Client: My target is [ribosomal protein bS18]-alanine N-acetyltransferase from Bacillota: MLLDDIDEVYDLETHCFPQPWSKATFISELEENHLAEYLVLRDGERILGYTGTWIILDEAHITTLAITPELRQRGLGETLLKALMHLAAKKGVVKYTLEVRVSNYPARKLYEKCGFVVKGIRKKYYRDEDAYIMWKDLI

My starting nanobody, numbered sequentially, is: DVQLVESGGGVVQPGGSLRLSCVASGYIPSFYEMGWYRQAPGKEREKVAHINGGGSTYYADSAKGRFTISRDESKNTVYLQMNSLRPEDTAAYYCRALNLPARLDYWGQGTLVTVSS

Co-folded model of the target and the binder:
Amino acid sequence: MLLDDIDEVYDLETHCFPQPWSKATFISELEENHLAEYLVLRDGERILGYTGTWIILDEAHITTLAITPELRQRGLGETLLKALMHLAAKKGVVKYTLEVRVSNYPARKLYEKCGFVVKGIRKKYYRDEDAYIMWKDLI
Amino acid sequence: DVQLVESGGGVVQPGGSLRLSCVASGYIPSFYEMGWYRQAPGKEREKVAHINGGGSTYYADSAKGRFTISRDESKNTVYLQMNSLRPEDTAAYYCRALNLPARLDYWGQGTLVTVSS
């Protein structure tokens, strides 16, 4: 993800999330957060999705995964997540973690398919809903 | 649920110092971005500083070199040390906790800082 992508990424963010990140947040993550890594998924010049992570030592926290609503459930989320995890593995990451809404069955199934396992629960993490805490160990 | 309570505001002379504190209640994961914002009368709320879960800090140009943000995870507290205060620093100062992955934020009620000259 590059600074020139932010306008299109922000547009997609507003279609994916009721409380979107701001453009300033995306800029801050790219320029100021040296732990952050972000990828975009393109079809030609069109951005179809994006994902990001924070890498701390040998652990990565998956921070976002978004696919344009029209193209969901076509394997694009899996492709993008695997690309992000591969990038992180090249940087020495051996453990991955994320949070997901307990009701978000499509995302939970995607993460399970990618080798994530539920390890805990955070009550009211989303304010209106609990989160599953999921982990994937490479080794 | 998360609640944020700011303290340490007051009236100081130009060139003075204040230390703002923001105590969080409820669950605050270490990876939350914590920040300070301010709103002067008749102006929009603006970011002053933040500290992320990795300890990386950001300062607005108006705060660089004068203000220091810090975090004590054991006390669930974030601080803003404000030095060399100027009349234009007069504002209500607000603490923000940002759960970036969840796209949720929490705001305190604010603490008033007045720099009189």

Consultant: All structures and outcomes here come from comparing computed interfaces, and none is measured.

Client: What do Tyr58Asn, Ala102Trp and Arg103Ile do to binding?

Consultant: Predicted binding becomes much weaker, with no reliable pose. In the starting design, our reference, CDR3's Arg103 forms a salt bridge with target Glu13, hydrogen-bonds to Thr64 and lies against Phe17 and Trp21. Isoleucine cannot supply those polar bonds, and tryptophan may crowd target Tyr125 and Tyr126, where Ala102 sits.

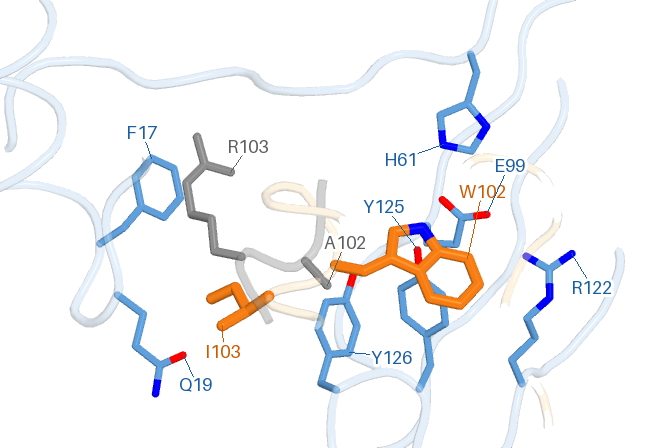
Arg103Ile and Ala102Trp overlaid near target Phe17 and Tyr125, with old side chains gray, new ones orange and target residues blue. The close-ups each come from a single predicted structure, whose polar contacts are dashed; the discussion ignores those that don't recur across predictions.

Client: How do Leu100Tyr, Arg103Phe and Tyr106Lys alter recognition?

Consultant: Predicted recognition worsens sharply, leaving no dependable pose. Binder Leu100 normally nestles among target Trp21, Thr25, Glu29 and Trp54, where tyrosine may be too large. Phenylalanine removes Arg103's charge, and lysine replaces a ring touching target Arg127 with a like charge.

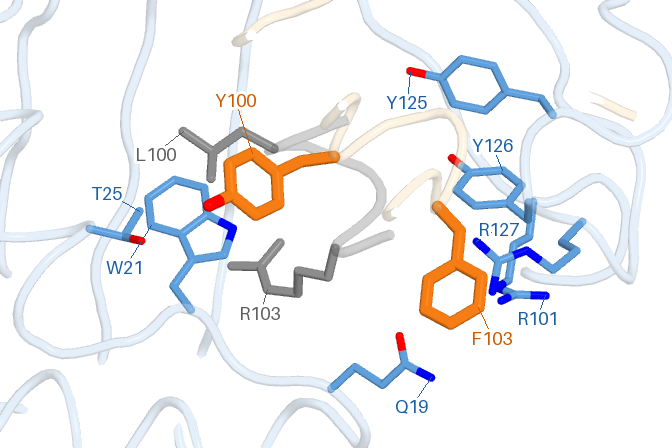
Arg103Phe and Leu100Tyr overlaid near target Trp21 and Thr25.

Client: Are Asn52Thr, Gly53Leu and Ala102Pro worth it?

Consultant: Probably not; binding is predicted to fall steeply, and the pose is unresolved. The two CDR2 positions have little target contact to lose. Proline might distort CDR3 beside target Tyr125 and Tyr126, but its effect isn't isolated.

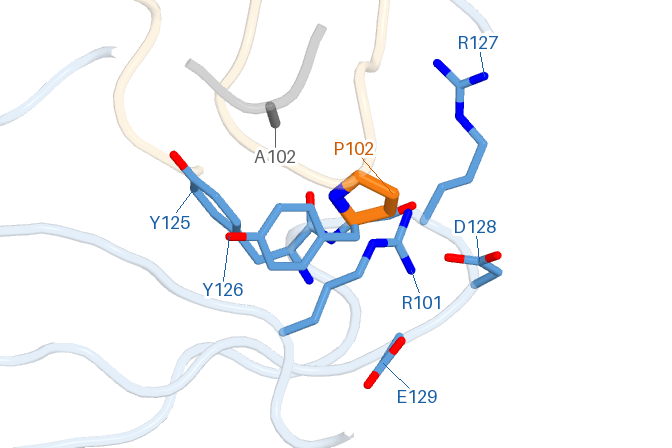
Ala102Pro overlaid near target Tyr125 and Tyr126.

Client: Do Tyr27Arg, Gly54Phe and Pro101Lys reduce the hold?

Consultant: No, the predicted hold becomes firmer, making this variant the reference. Binder Phe54 reaches target Trp54, Ile56 and His61, which glycine could not. Lys101 keeps proline's packing against target Trp54 and Thr63 and adds a salt bridge to Glu99, despite nearby Arg122. These gains apparently outweigh losing Tyr27's hydrogen bond to target Arg122.

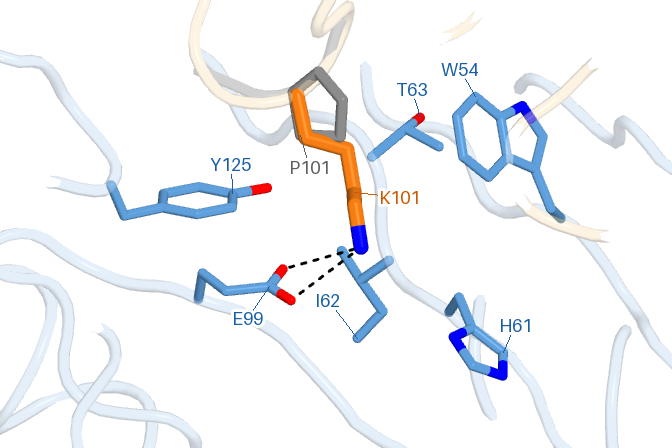
Pro101Lys among target Trp54, Thr63 and Glu99.

Client: Do Arg27Tyr, Glu33Gly and Tyr58Arg weaken binding?

Consultant: Yes, in the prediction they do. Binder Tyr27 regains target Arg122, but Arg58, like tyrosine, only grazes target Glu32, and position 33 makes no lasting contact either way. The cost may be indirect: binder Lys47 loses its salt bridge to target Glu32, and binder Phe54 leaves target Ile56.

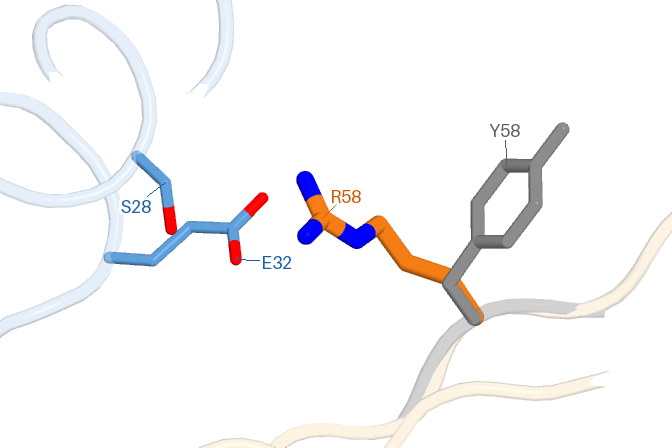
Tyr58Arg near target Ser28 and Glu32.

Client: What consequence do Asn99Ser, Leu100Glu and Tyr106Asn have?

Consultant: Modelled binding becomes far weaker, without a trustworthy pose. Glutamate would put a negative charge between the target's tryptophans and near its Glu29. Serine may also be too short for binder Asn99's hydrogen bond to target Tyr125.

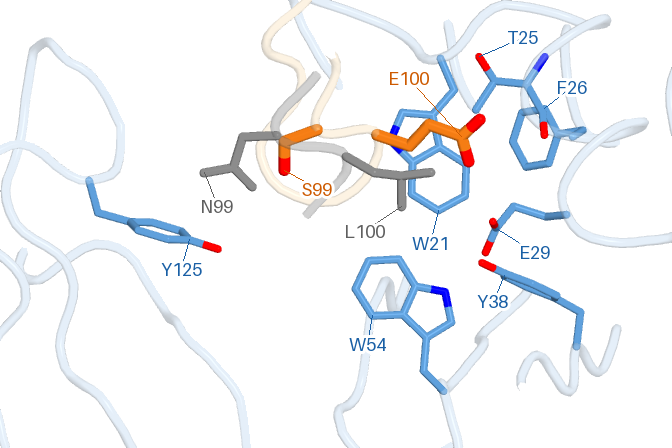
Leu100Glu and Asn99Ser overlaid near target Trp21, Glu29 and Tyr125.

Client: How do Phe31Trp, Gly53Val and Tyr58Thr affect recognition?

Consultant: Predicted recognition improves, so this becomes the reference. In CDR1, the larger Trp31 keeps target Tyr125 and also covers Arg122. Binder Val53 adds contact with target Trp54, while Thr58 gives up only a glancing touch on target Glu32. Broader packing plausibly explains the gain.

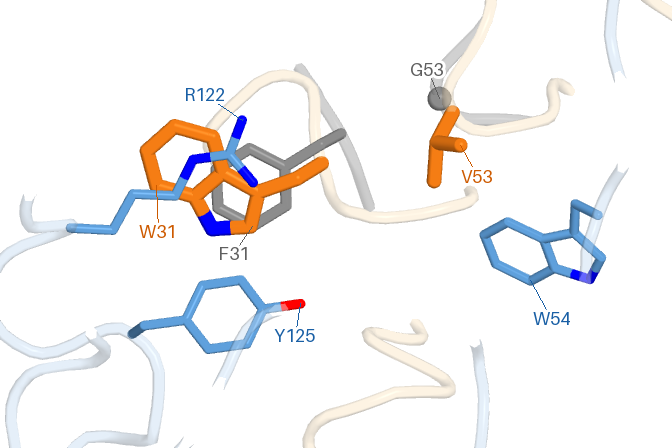
Phe31Trp and Gly53Val beside target Trp54, Arg122 and Tyr125.

Client: Would Phe54Ile, Asn99Tyr and Leu100Ser be worthwhile?

Consultant: Probably not; a large loss of binding is expected. Binder Tyr99 keeps the bond to target Tyr125 and gains Trp54, but the smaller Ile54 loses target Trp54 and His61, and Ser100 loses Glu29 and Trp54. Binder Trp31 also leaves its partners, so reduced packing is a likely cause.

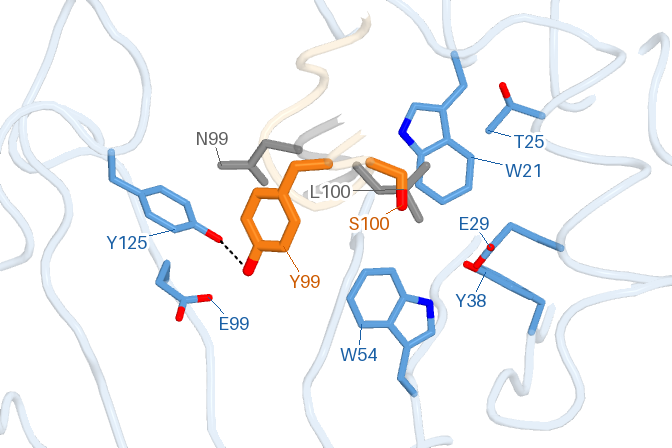
Leu100Ser and Asn99Tyr near target Trp21, Trp54 and Tyr125.

Client: Do Trp31Tyr, Phe54Gly and Lys101Pro loosen the hold?

Consultant: Yes, the computed hold is reduced. Binder Tyr31 touches more of the target than tryptophan does, and hydrogen-bonds to Arg122. However, glycine abandons the patch around target Ile56, and proline loses the Glu99 salt bridge. That supports Phe54 and Lys101 as a pair, without separating their contributions.

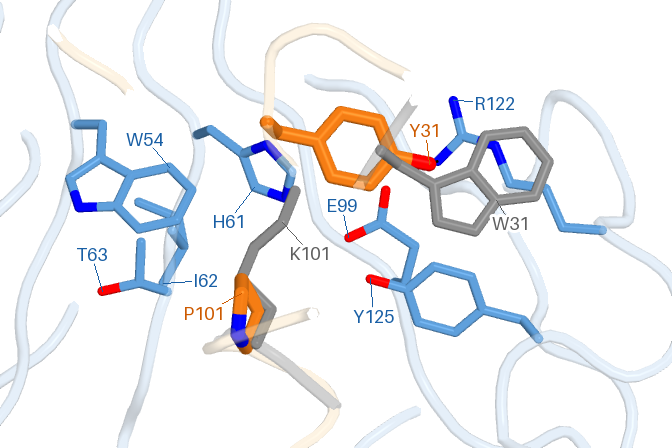
Lys101Pro and Trp31Tyr near target Trp54, Glu99 and Arg122.

Client: Is binding weaker with Tyr32Phe, Arg103Asp and Tyr106Trp?

Consultant: Yes, much weaker by prediction, with no credible pose. Both binder tyrosines merely brush target Arg127, so I suspect the aspartate, whose charge would repel target Glu13 where arginine attracts it.

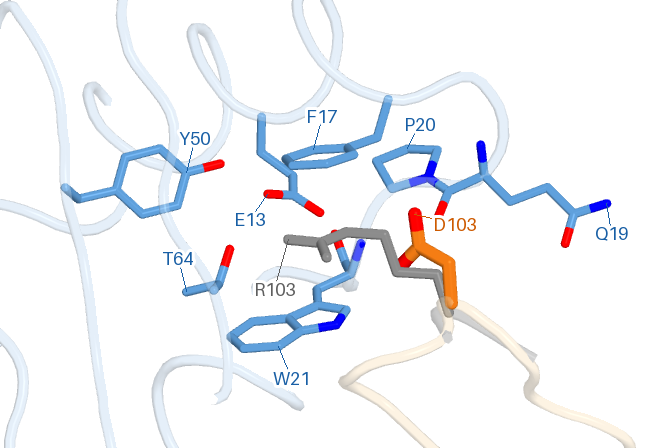
Arg103Asp overlaid near target Glu13, Phe17 and Trp21.

Client: What follows from Asn52Tyr, Val53Phe and Lys101Asp?

Consultant: Predicted binding drops greatly. Both new rings rest on target Trp54, and Asp101 hydrogen-bonds to target Tyr125. But a salt bridge with target Glu99 becomes a meeting of like charges, which the extra packing seemingly cannot offset.

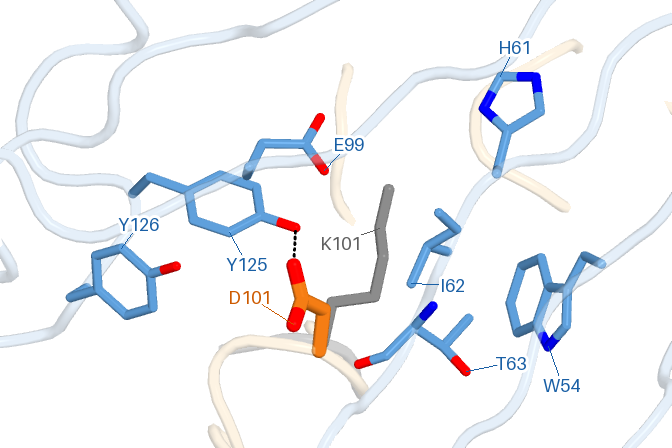
Lys101Asp near target Glu99 and Tyr125.

Client: How does recognition respond to Leu100Val, Arg103Lys and Leu104Arg?

Consultant: It worsens greatly in the model. Lys103 keeps the salt bridge to target Glu13 but loses Phe17 and Thr64, suggesting charge alone may not replace arginine. The shorter Val100 misses target Glu29. Arg104 gains a hydrogen bond to target Lys124's backbone, but leaves Tyr126 and sits beside positively charged Arg127.

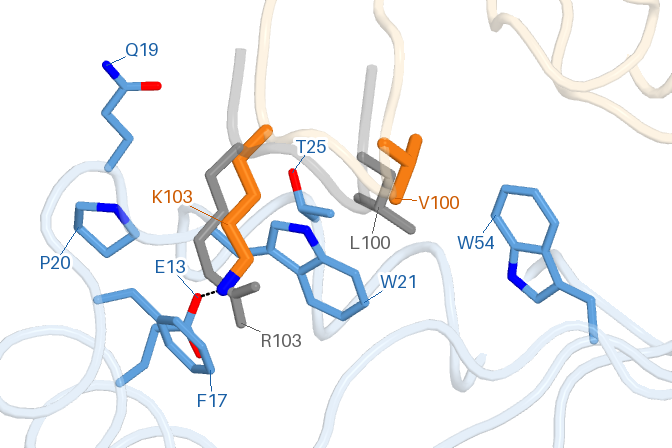
Arg103Lys and Leu100Val near target Glu13, Phe17 and Trp21.

Client: Are Arg103Gln, Leu104Ile and Tyr106His worth making?

Consultant: Probably not; predicted binding falls a long way, and the pose is uncertain. Neutral glutamine cannot form the salt bridge to target Glu13, and isoleucine's earlier branch may fit target Tyr126 and Arg127 less well than leucine does.

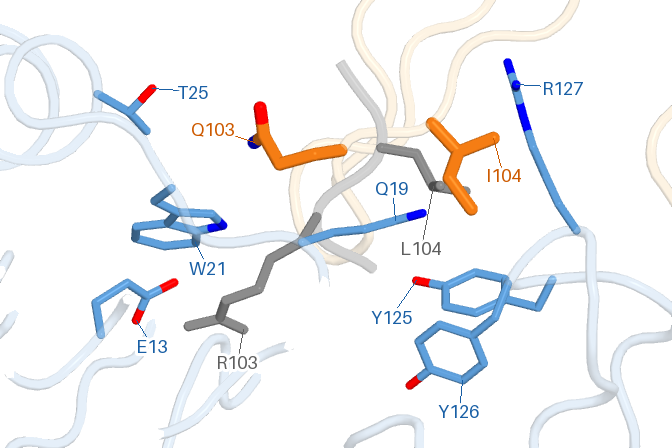
Arg103Gln and Leu104Ile near target Glu13, Tyr126 and Arg127.

Client: Do Val53Arg, Leu100Val and Leu104Asn lessen the hold?

Consultant: Yes, the predicted hold is greatly reduced. The pose moves, and binder Arg53 swaps target Trp54 for a salt bridge with Glu29. Val100 retains only target Trp21, and Asn104 trades packing against target Tyr126 for a bond to Tyr125's backbone. The new polar contacts appear poor compensation.

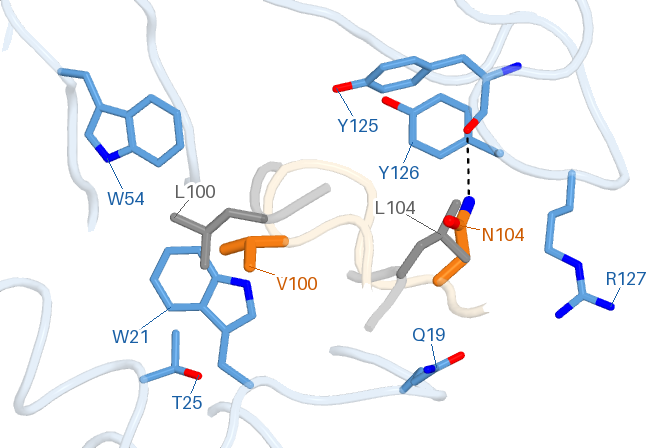
Leu100Val and Leu104Asn near target Trp21, Tyr126 and Arg127.

Client: Do Arg27Tyr, Pro29Leu and Ser56Ile weaken binding?

Consultant: No, they strengthen predicted binding, and this becomes the reference. Their own contacts explain little: Tyr27, like arginine, skims target Arg127, Leu29 makes no lasting contact, and Ile56 lightly touches target Leu35 and Ile56. Binder Val2 and the Gly26 backbone now engage target Arg127, perhaps because CDR1 settles differently. Arg27Tyr also appears in a weaker variant, so it cannot simply take the credit.

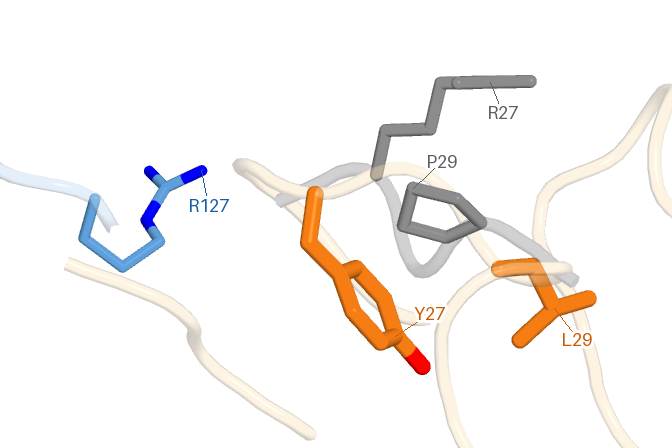
Arg27Tyr and Pro29Leu near target Arg127.

Client: Which design is best overall?

Consultant: This last variant, with a confidently modelled interface and far better predicted binding than the start. It carries Pro29Leu, Phe31Trp, Gly53Val, Gly54Phe, Ser56Ile, Tyr58Thr and Pro101Lys, with Tyr27 restored.

Its sequence is: DVQLVESGGGVVQPGGSLRLSCVASGYILSWYEMGWYRQAPGKEREKVAHINVFGITTYADSAKGRFTISRDESKNTVYLQMNSLRPEDTAAYYCRALNLKARLDYWGQGTLVTVSS

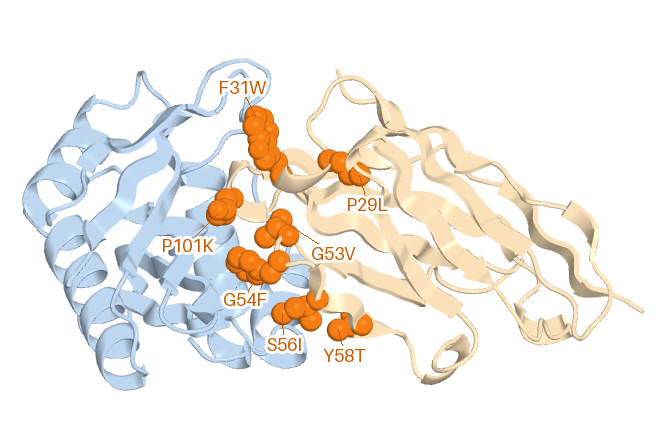
The final complex, target pale blue and binder pale orange, with side chains that differ from the start as orange spheres.

Client: What does this target want from a binder?

Consultant: The predictions favor a CDR3 with Arg103 against target Glu13, Phe17 and Thr64, Lys101 facing target Glu99, and Leu100 between target Trp21 and Trp54. Polar Asn99, small Ala102 and hydrophobic Leu104 line the target's Tyr125 to Arg127 stretch. Around that core, they favor nonpolar bulk: binder Trp31 over target Arg122 and Tyr125, Val53 on target Trp54, and Phe54 across target Leu35, Trp54, Ile56 and His61.

They disfavor acidic residues at binder positions 100, 101 and 103, and trading packing for scattered polar contacts. Every variant replacing Leu100, Ala102, Arg103 or Leu104 fares far worse, though the changes always come in groups, so each residue's role remains an inference.